# Designing a minibinder against a Bacillus YolD-like protein

The target is a YolD-like family protein from Bacillus, and its sequence here may represent just one domain.

Target sequence: MKFILPEHNEALRQLHLAKKIERLVLSPEQLEEFEYTIATAMSEDLALNFDLFDNRFVREITGKVGYVDHLRKEFKVKDDRGDTNFIRFADILNVKTP

The starting binder is a 66-residue miniprotein with three helices.

Starting sequence: MSREEFRRLRREVREAARERMGREPSDEIVEDVFWFPINVDNFLKYGGDPRELRRQLRRIKRRLRQ

Predicted starting complex, target first:
Amino acid sequence: MKFILPEHNEALRQLHLAKKIERLVLSPEQLEEFEYTIATAMSEDLALNFDLFDNRFVREITGKVGYVDHLRKEFKVKDDRGDTNFIRFADILNVKTP
Amino acid sequence: MSREEFRRLRREVREAARERMGREPSDEIVEDVFWFPINVDNFLKYGGDPRELRRQLRRIKRRLRQ
Repeated sequence: MKFILPEHNEALRQLHLAKKIERLVLSPEQLEEFEYTIATAMSEDLALNFDLFDNRFVREITGKVGYVDHLRKEFKVKDDRGDTNFIRFADILNVKTP
Repeated sequence: MSREEFRRLRREVREAARERMGREPSDEIVEDVFWFPINVDNFLKYGGDPRELRRQLRRIKRRLRQ
């Protein structure tokens, strides 16, 4: 069984982030897909896993979306530790089921 | 709900808002009306701060009155 050290995982995540920033121009279609995923999870009371851009780094949050504030272009996620996180749509790199 | 249903509901909200207001609604009001029931349903299931919902409802009522 291969063992990957935590620092190698973080480095790989940062390289992925750099490639995403370089390659991706956020499209209306990608934003709509993220919104659809979020709305569907809220309707079904399902948690989601988010990869987020946070000050040059990738951060991972898993939790349930509790409120979508389209005026501020953000949403509120209660993570699996019970903490409330405010996430901007512009900071989303990926959204998936855990 | 399907992706097609998601798009259709948003379009239907825009049409209903246009009819009620008598003019073309902004994207903001369309999104407010579209997301409100989703936010309410989630509050009922997940809990949270009802002040967010109260503010959203007041904003929707105000904007739909013109």

The target site spans a helical stretch from Glu32 to Glu44, the loop residue Asp45, and strands and a short helix between Val65 and Lys76. All structures and outcomes here come from computation, and none from experiment. Each round makes substitutions in the template, the best binder so far, and is compared with it.

## Round 1: Asp32Tyr and Asn39Phe

Two polar residues in binder helix 2 become aromatic. The template has no reliable docked position, so their contacts are unknown. Is the new binder predicted to bind more or less avidly?

Result: Apparently neither; predicted binding is about the same. The added rings bring no settled binding mode, and the template stays.

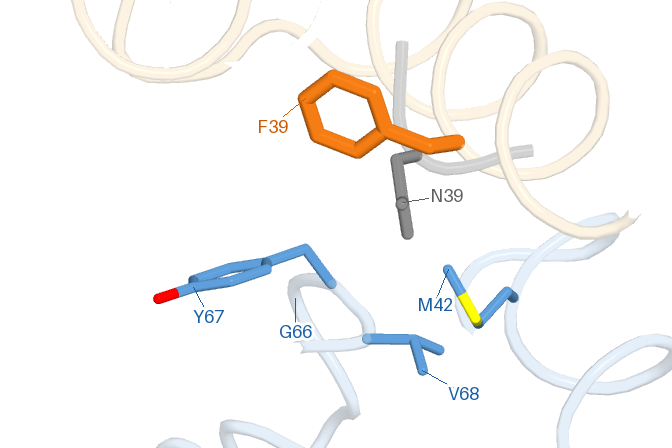
Asn39Phe near target Met42, Gly66, Tyr67 and Val68, with the old side chain gray, the new one orange and target residues blue. Dashes in these pictures mark polar contacts in a single prediction; the description keeps to bonds found in a majority of the models.

## Round 2: Glu31Ser

An acidic residue in helix 2, with no assignable contacts, becomes small and neutral. Good idea or bad idea for predicted binding?

Result: Neither, really; it holds steady. Removing this charge leaves the docking uncertain, and the template is unchanged.

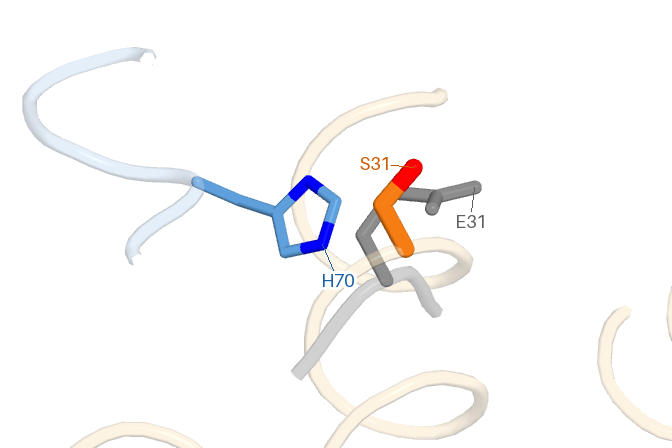
Glu31Ser beside target His70.

## Round 3: Lys61Leu

A lysine in helix 3, also without known partners, becomes hydrophobic. Is this harmful or helpful to the modelled complex?

Result: Roughly neutral. There is still no dependable arrangement to interpret, and the substitution is not kept.

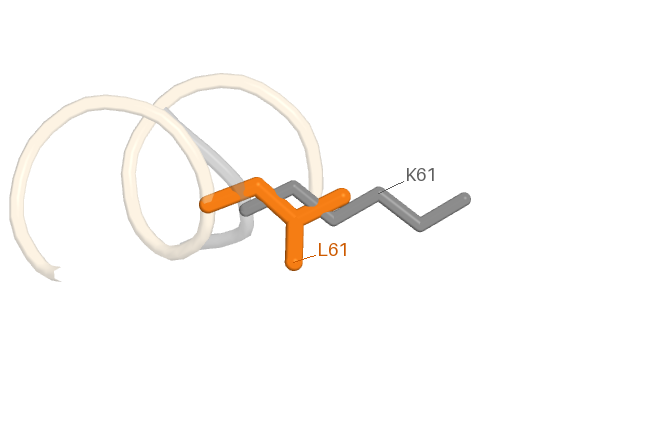
Lys61Leu, with no target residue close enough to draw.

## Round 4: Asp32Asn, Asn39Met and Lys45Val

Helix 2 gives up two charges and gains two hydrophobic side chains, all at positions whose contacts are unknown. What does this do to the predicted strength of the complex?

Result: It weakens it, so the template stays. With neither binder placed reliably, no single substitution can be blamed.

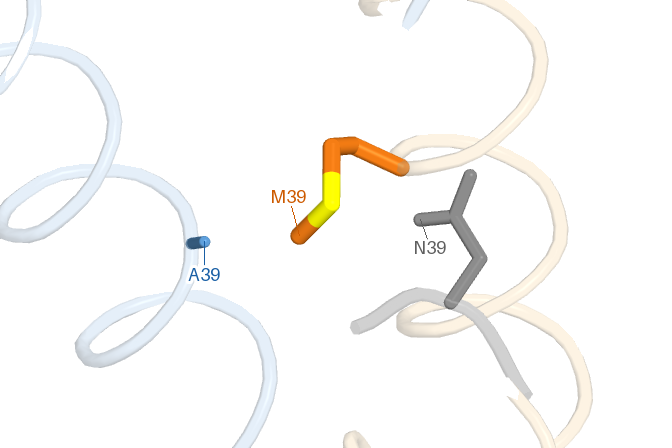
Asn39Met near target Ala39, with the old binder overlaid on the new pose.

## Round 5: Phe6Gly

A phenylalanine in helix 1, with no established partners, loses its side chain. How is the computed favourability of binding affected?

Result: It goes down, and the variant is dropped. Glycine may loosen the helix or remove a useful surface, but the uncertain docking cannot show which.

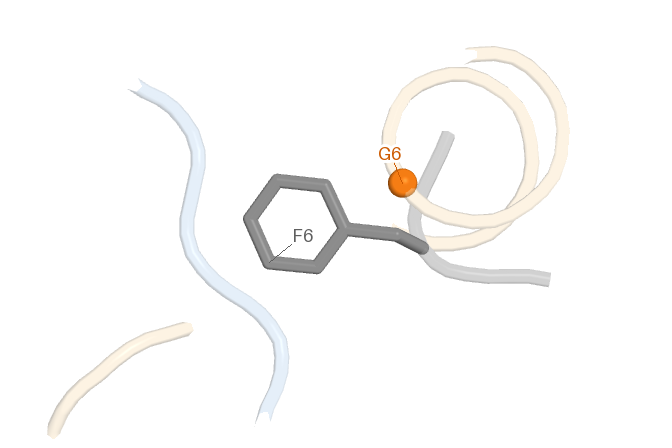
Phe6Gly, with the old binder overlaid on the new pose and no target residue within drawing range.

## Round 6: Glu28Asp, Ile38Leu and Asn42Phe

In helix 2, an acid is shortened, a branch is moved and an amide becomes aromatic. None of the old residues has assignable contacts. Should the binder now bind more or less avidly?

Result: More avidly, the prediction suggests, and this becomes the template. A defined interface appears. Binder Asp28 rests against target Leu71, and binder Leu38 against target Ala39, Met42 and Ser43. Binder Phe42 lies along the target strand from Lys64 to Tyr67. A flat ring plausibly suits the surface left open by target Gly66, though the three substitutions share the credit.

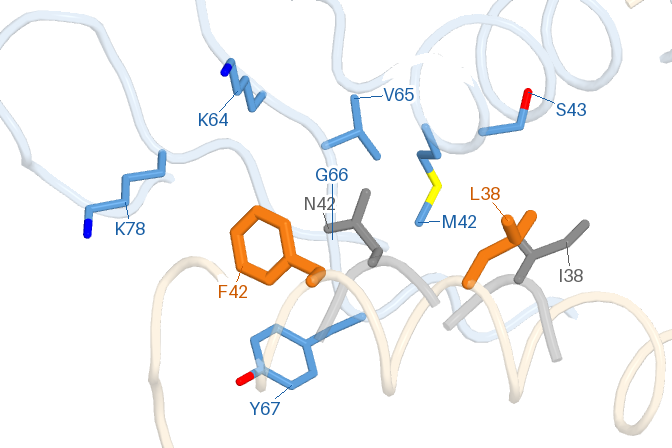
Asn42Phe and Ile38Leu with target Met42, Ser43, Lys64 through Tyr67, and Lys78.

## Round 7: Glu31Gly

Binder Glu31, in helix 2, presses against target His70 and now loses its side chain. Good idea or bad idea for predicted binding?

Result: Good idea; predicted affinity rises, and Gly31 enters the template. Glycine only grazes His70, while binder Trp35 now packs against that histidine. Binder Asp28 gains a salt bridge to target Lys73, and binder Phe42 reaches target Lys78.

Binder Glu52 no longer sits close to the like-charged target Asp69, although binder Arg55 loses its salt bridge there and binder Tyr46 its hydrogen bond to target Lys78. Making room probably lets the helix settle better. Serine's lack of effect earlier came in a binder without a defined interface.

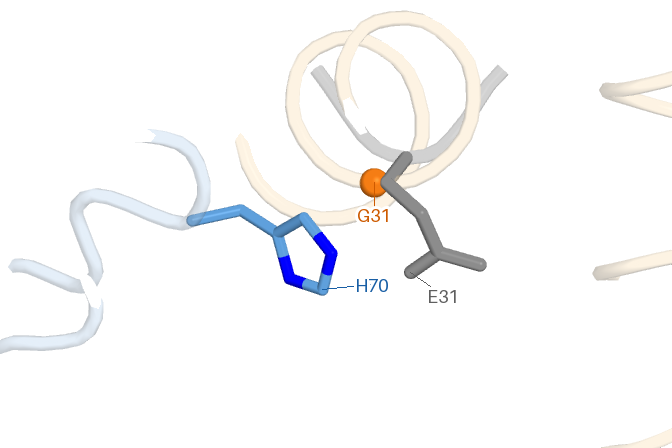
Glu31Gly beside target His70.

## Round 8: Leu38Ile and Lys45Arg

In helix 2, binder Leu38 touches target Ala39, Met42 and Ser43, and binder Lys45 leans on target Asp45. Are these conservative substitutions harmful or helpful to the modelled complex?

Result: Very harmful, and the template stays. Ile38 keeps only target Met42, which binder Phe42 also reaches, while Arg45 hydrogen-bonds to the backbone of target Ser43. Binder Met1 and Phe34 lose target Ala39, and Met1 also loses its backbone bond to target Glu44. The looser packing may contribute, but the two substitutions cannot be separated.

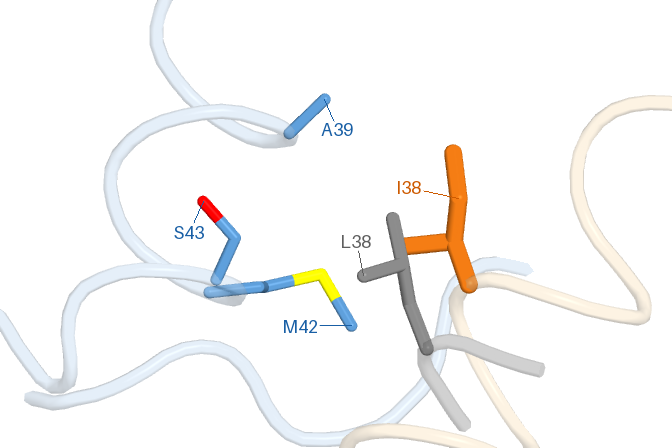
Leu38Ile near target Ala39, Met42 and Ser43.

## Round 9: Met1Thr

The binder's N-terminal methionine packs against target Ala39 and Thr40 and makes backbone hydrogen bonds with target Tyr36 and Glu44. What does threonine do to the predicted strength of the complex?

Result: It weakens it greatly, and Met1 is retained. The binder no longer docks reliably. A short, polar side chain probably cannot cover the target helix as methionine does.

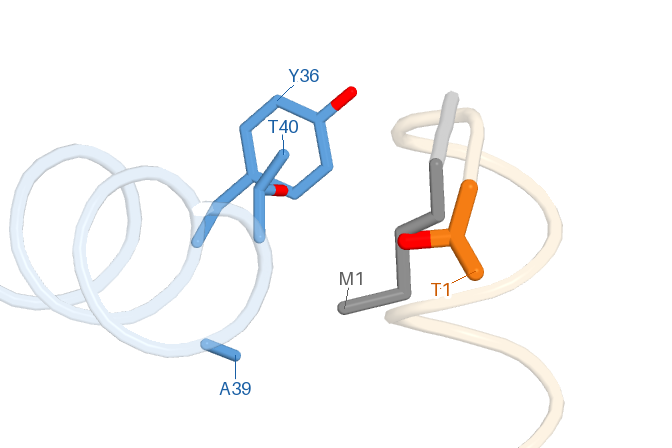
Met1Thr near target Tyr36, Ala39 and Thr40.

## Round 10: Leu38Ile and Phe42Leu

Binder Leu38 sits on target Ala39, Met42 and Ser43, while binder Phe42 covers target Lys64, Val65, Gly66 and Lys78. How do these substitutions affect the computed favourability of binding?

Result: It falls steeply, and neither is kept. The binding mode becomes uncertain. Leucine may lack the broad face needed to cover the strand, but its effect is entangled with that of Ile38.

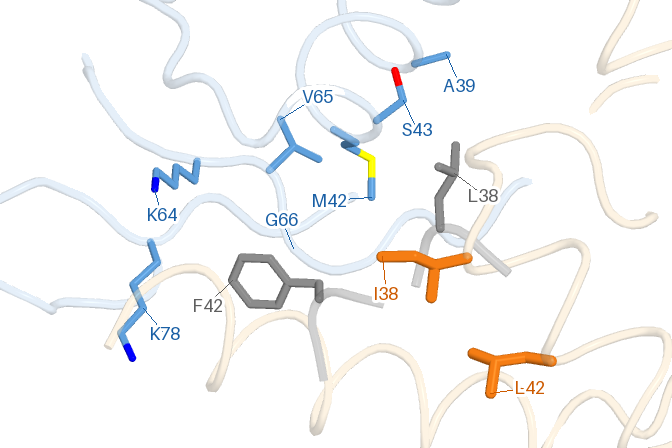
Phe42Leu and Leu38Ile, overlaid on the template's pose, with target Ala39, Met42, Ser43, Lys64 through Gly66, and Lys78.

## Round 11: Glu19Arg and Leu38Ile

Binder Glu19, in helix 1, has no lasting target contact, while binder Leu38 meets target Ala39, Met42 and Ser43. Is binding expected to be more or less avid?

Result: Far less avid, by prediction, so the template stands. Arg19 finds no partner, Ile38 keeps only target Met42, and binder Met1 and Phe34 lose the same contacts as in round 8. New packing of binder Arg7, Phe42 and Gln56 on target Glu32, Met42 and Tyr67, respectively, does not compensate. The recurring loss suggests that Ile38 fits this template poorly, although it is never tested alone.

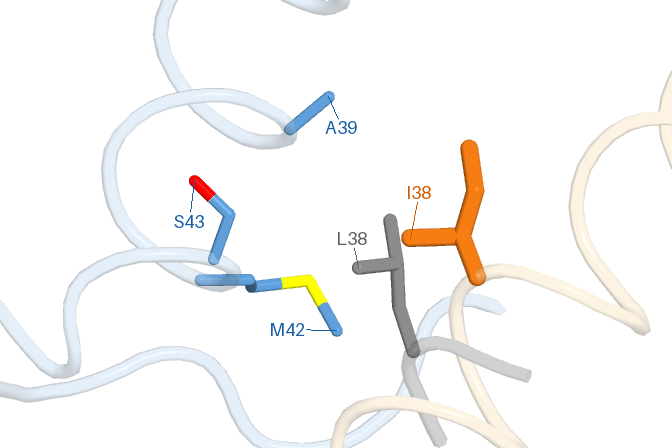
Leu38Ile with target Ala39, Met42 and Ser43.

## Round 12: Arg7Gln, Asp32Tyr and Glu52Leu

Binder Arg7 forms a salt bridge with target Glu32, and binder Asp32 lies near the like-charged target Asp69. Binder Glu52, in helix 3, touches target Tyr67 and pairs with target Lys76. Good idea or bad idea to neutralise all three?

Result: Bad idea; predicted binding drops sharply, and the template stays. No dependable docking remains. Losing the salt bridges may outweigh any relief of repulsion, or the bulky tyrosine may not fit.

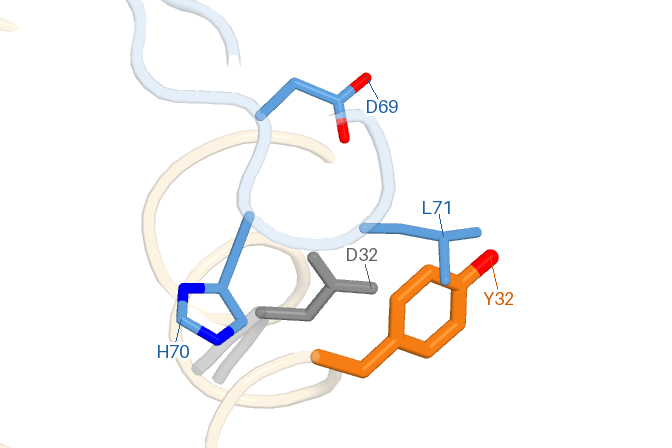
Asp32Tyr, overlaid on the template's pose, near target Asp69, His70 and Leu71.

## Round 13: Asn39Thr

Binder Asn39, in helix 2, packs against target Tyr67 and hydrogen-bonds to the backbone of target Val68. Is threonine harmful or helpful to the modelled complex?

Result: Very harmful, so Asn39 stays. Thr39 still touches Tyr67 but loses the hydrogen bond. Binder Asp32 and Trp35 gain hydrogen bonds with target His70, while binder Asp28 leaves target Leu71 and binder Leu53 leaves Tyr67. Threonine's hydroxyl is probably too short in reach to satisfy the strand's backbone as the amide does.

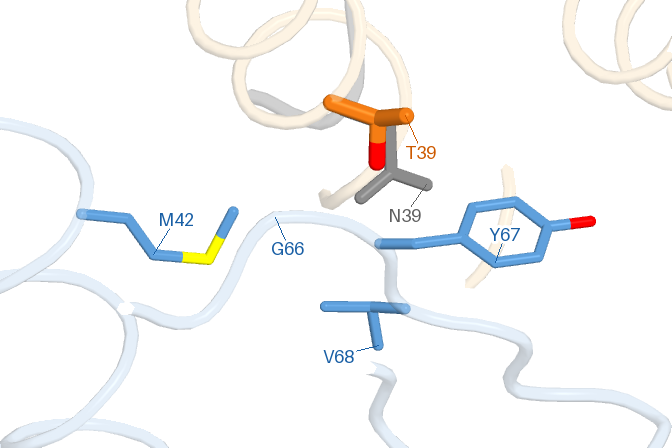
Asn39Thr with target Met42, Gly66, Tyr67 and Val68.

## Round 14: Phe6Asn and Asn39Thr

Binder Phe6 lies against target Glu35, Tyr36 and Ala39, and binder Asn39 engages target Tyr67 and Val68. What does replacing both do to the predicted strength of the complex?

Result: It weakens it greatly, and the variant is discarded. Thr39 alone already costs a great deal, but now the docking is uncertain too. That hints that the ring of Phe6 helps seat helix 1.

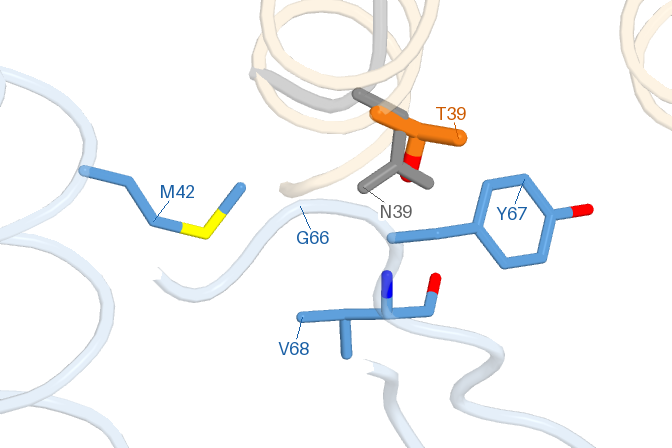
Asn39Thr, overlaid on the template's pose, with target Met42, Gly66, Tyr67 and Val68.

## Round 15: Trp35Ile

Binder Trp35, in helix 2, nestles among target Glu35, Ile38, Ala39, Met42, Val68 and His70. How does isoleucine affect the computed favourability of binding?

Result: It falls a long way, and Trp35 remains. The binder loses its defined position. The large indole bridges the target's helix and strand, a span that isoleucine probably cannot fill.

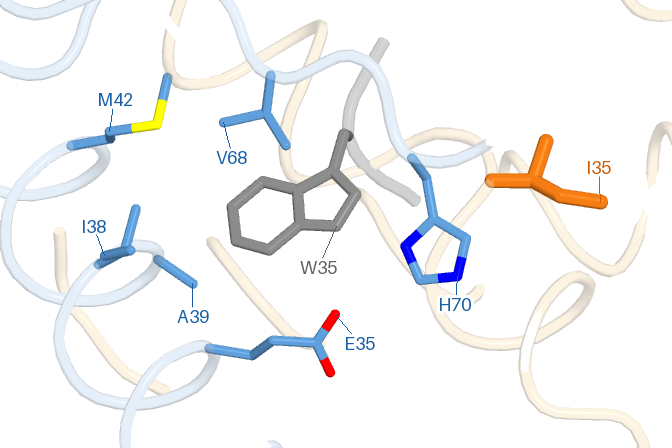
Trp35Ile, overlaid on the template's pose, among target Glu35, Ile38, Ala39, Met42, Val68 and His70.

## Round 16: Phe36Leu

Binder Phe36, in helix 2, makes no persistent contact with the target. With leucine here, is binding expected to be more or less avid?

Result: More avid, the model suggests, and Leu36 joins the template. It too stays clear of the target. Binder Gln56 gains a hydrogen bond to target Tyr67, binder Arg59 moves away from the like-charged target Arg72, and binder Phe42 lets go of target Lys64 and Lys78. The benefit seems indirect, perhaps through repacking of the binder's helices.

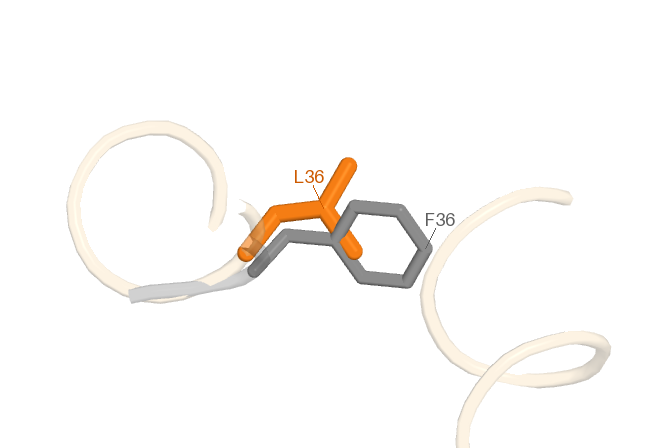
Phe36Leu, with no target residue near enough to show.

## Round 17: Pro37Ile and Leu38Ile

Binder Pro37, within helix 2, has no stable target contact, while neighbouring Leu38 touches target Ala39, Met42 and Ser43. Good idea or bad idea for predicted binding?

Result: Good idea; predicted affinity rises, and both enter the template. Ile37 stays off the target, and Ile38 touches only target Met42. Binder Trp35 gains a hydrogen bond to target Glu35, binder Tyr46 gains one to the backbone of target Ser43, and binder Phe42 packs on Met42.

Binder Met1 and Phe34 lose the same contacts as in rounds 8 and 11, so those losses alone cannot explain the earlier setbacks. Replacing proline restores a backbone hydrogen-bond donor and may reshape the helix to suit Ile38. Leu36 is also present now, and neither new substitution is tested alone.

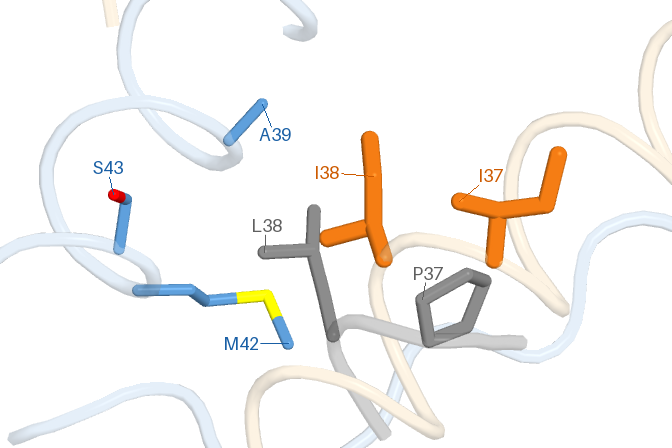
Leu38Ile and Pro37Ile with target Ala39, Met42 and Ser43.

## Round 18: Gln56Ile

Binder Gln56, in helix 3, hydrogen-bonds to target Tyr67. Is isoleucine harmful or helpful to the modelled complex?

Result: Harmful, and Gln56 is kept. Ile56 packs against the tyrosine but cannot hydrogen-bond to it, which suggests that a polar partner is worth more here than extra hydrophobic contact.

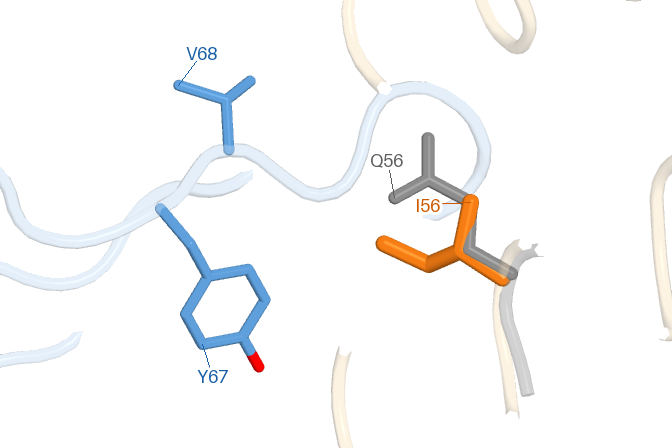
Gln56Ile beside target Tyr67 and Val68.

## Round 19: Arg10Ala and Asn39His

Binder Arg10, in helix 1, forms a salt bridge with target Glu35. Binder Asn39 touches target Tyr67 and bonds to the backbone of target Val68. What do these substitutions do to the predicted strength of the complex?

Result: They weaken it greatly, and the template stays. Ala10 makes no lasting contact. His39 preserves the backbone bond and packs on Tyr67 and Val68, but the binder shifts. Binder Trp35 loses its hydrogen bond to target Glu35, binder Phe42 leaves target Gly66, and binder Glu52 loses its backbone bond with Tyr67. The missing salt bridge, the bulkier ring or both could be responsible.

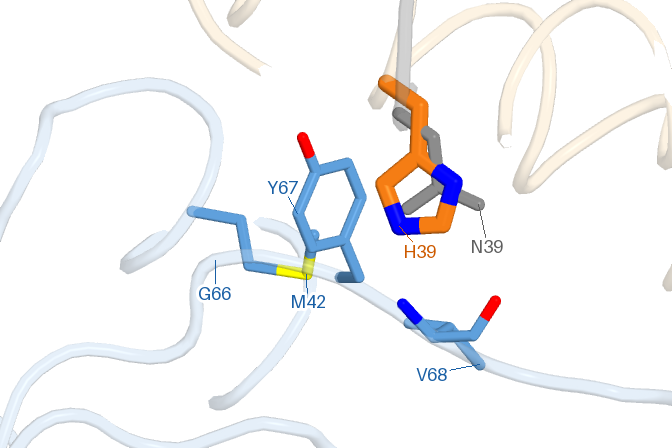
Asn39His with target Met42, Gly66, Tyr67 and Val68.

## The resulting binder

The best design comes from round 17 and is predicted to bind far better than the start, with a confidently modelled interface. It carries Glu28Asp, Glu31Gly, Phe36Leu, Pro37Ile and Asn42Phe, while position 38 has returned to isoleucine.

Final sequence: MSREEFRRLRREVREAARERMGREPSDDIVGDVFWLIINVDFFLKYGGDPRELRRQLRRIKRRLRQ

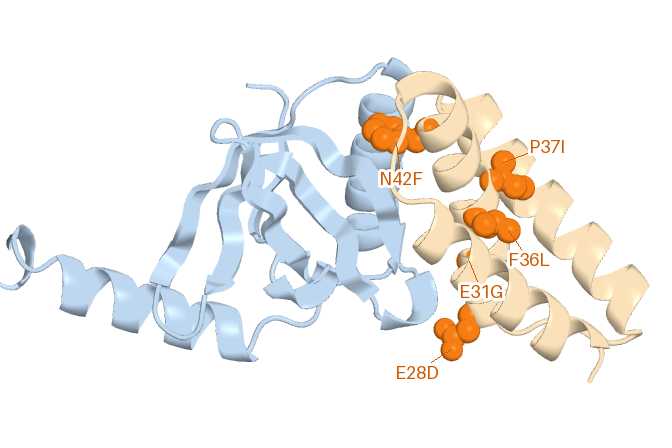
The whole final complex, with the target pale blue, the binder pale orange and side chains that differ from the start as orange spheres.

## What this target wants from a binder

The predictions favour an interface built around binder helix 2. Position 35 needs a large aromatic group between the target's helix and strand, and position 39 does best with an asparagine that bonds to the backbone of target Val68. Phe42 over target Gly66 and Met42, an aliphatic residue at 38 and Tyr46 beside target Ser43 and Asp45 complete this face. Glycine is favoured at 31, next to target His70.

On one flank, the models favour binder Met1 and Phe6 against the target helix, with binder Arg3, Arg7 and Arg10 pairing with target Glu33, Glu32 and Glu35. On the other, binder Glu52, Leu53 and a hydrogen-bonding Gln56 surround target Tyr67. Binder Asp28, Glu52 and Arg59 pair with target Lys73, Lys76 and Asp69, although none of these salt bridges is tested in isolation.

The predictions argue against shrinking Trp35 or Met1, placing threonine at 39, making 56 hydrophobic, or stripping away complementary charges. Residues off the interface count too: Leu36 is favoured, and Ile38 accompanies a gain only when Leu36 and Ile37 precede it.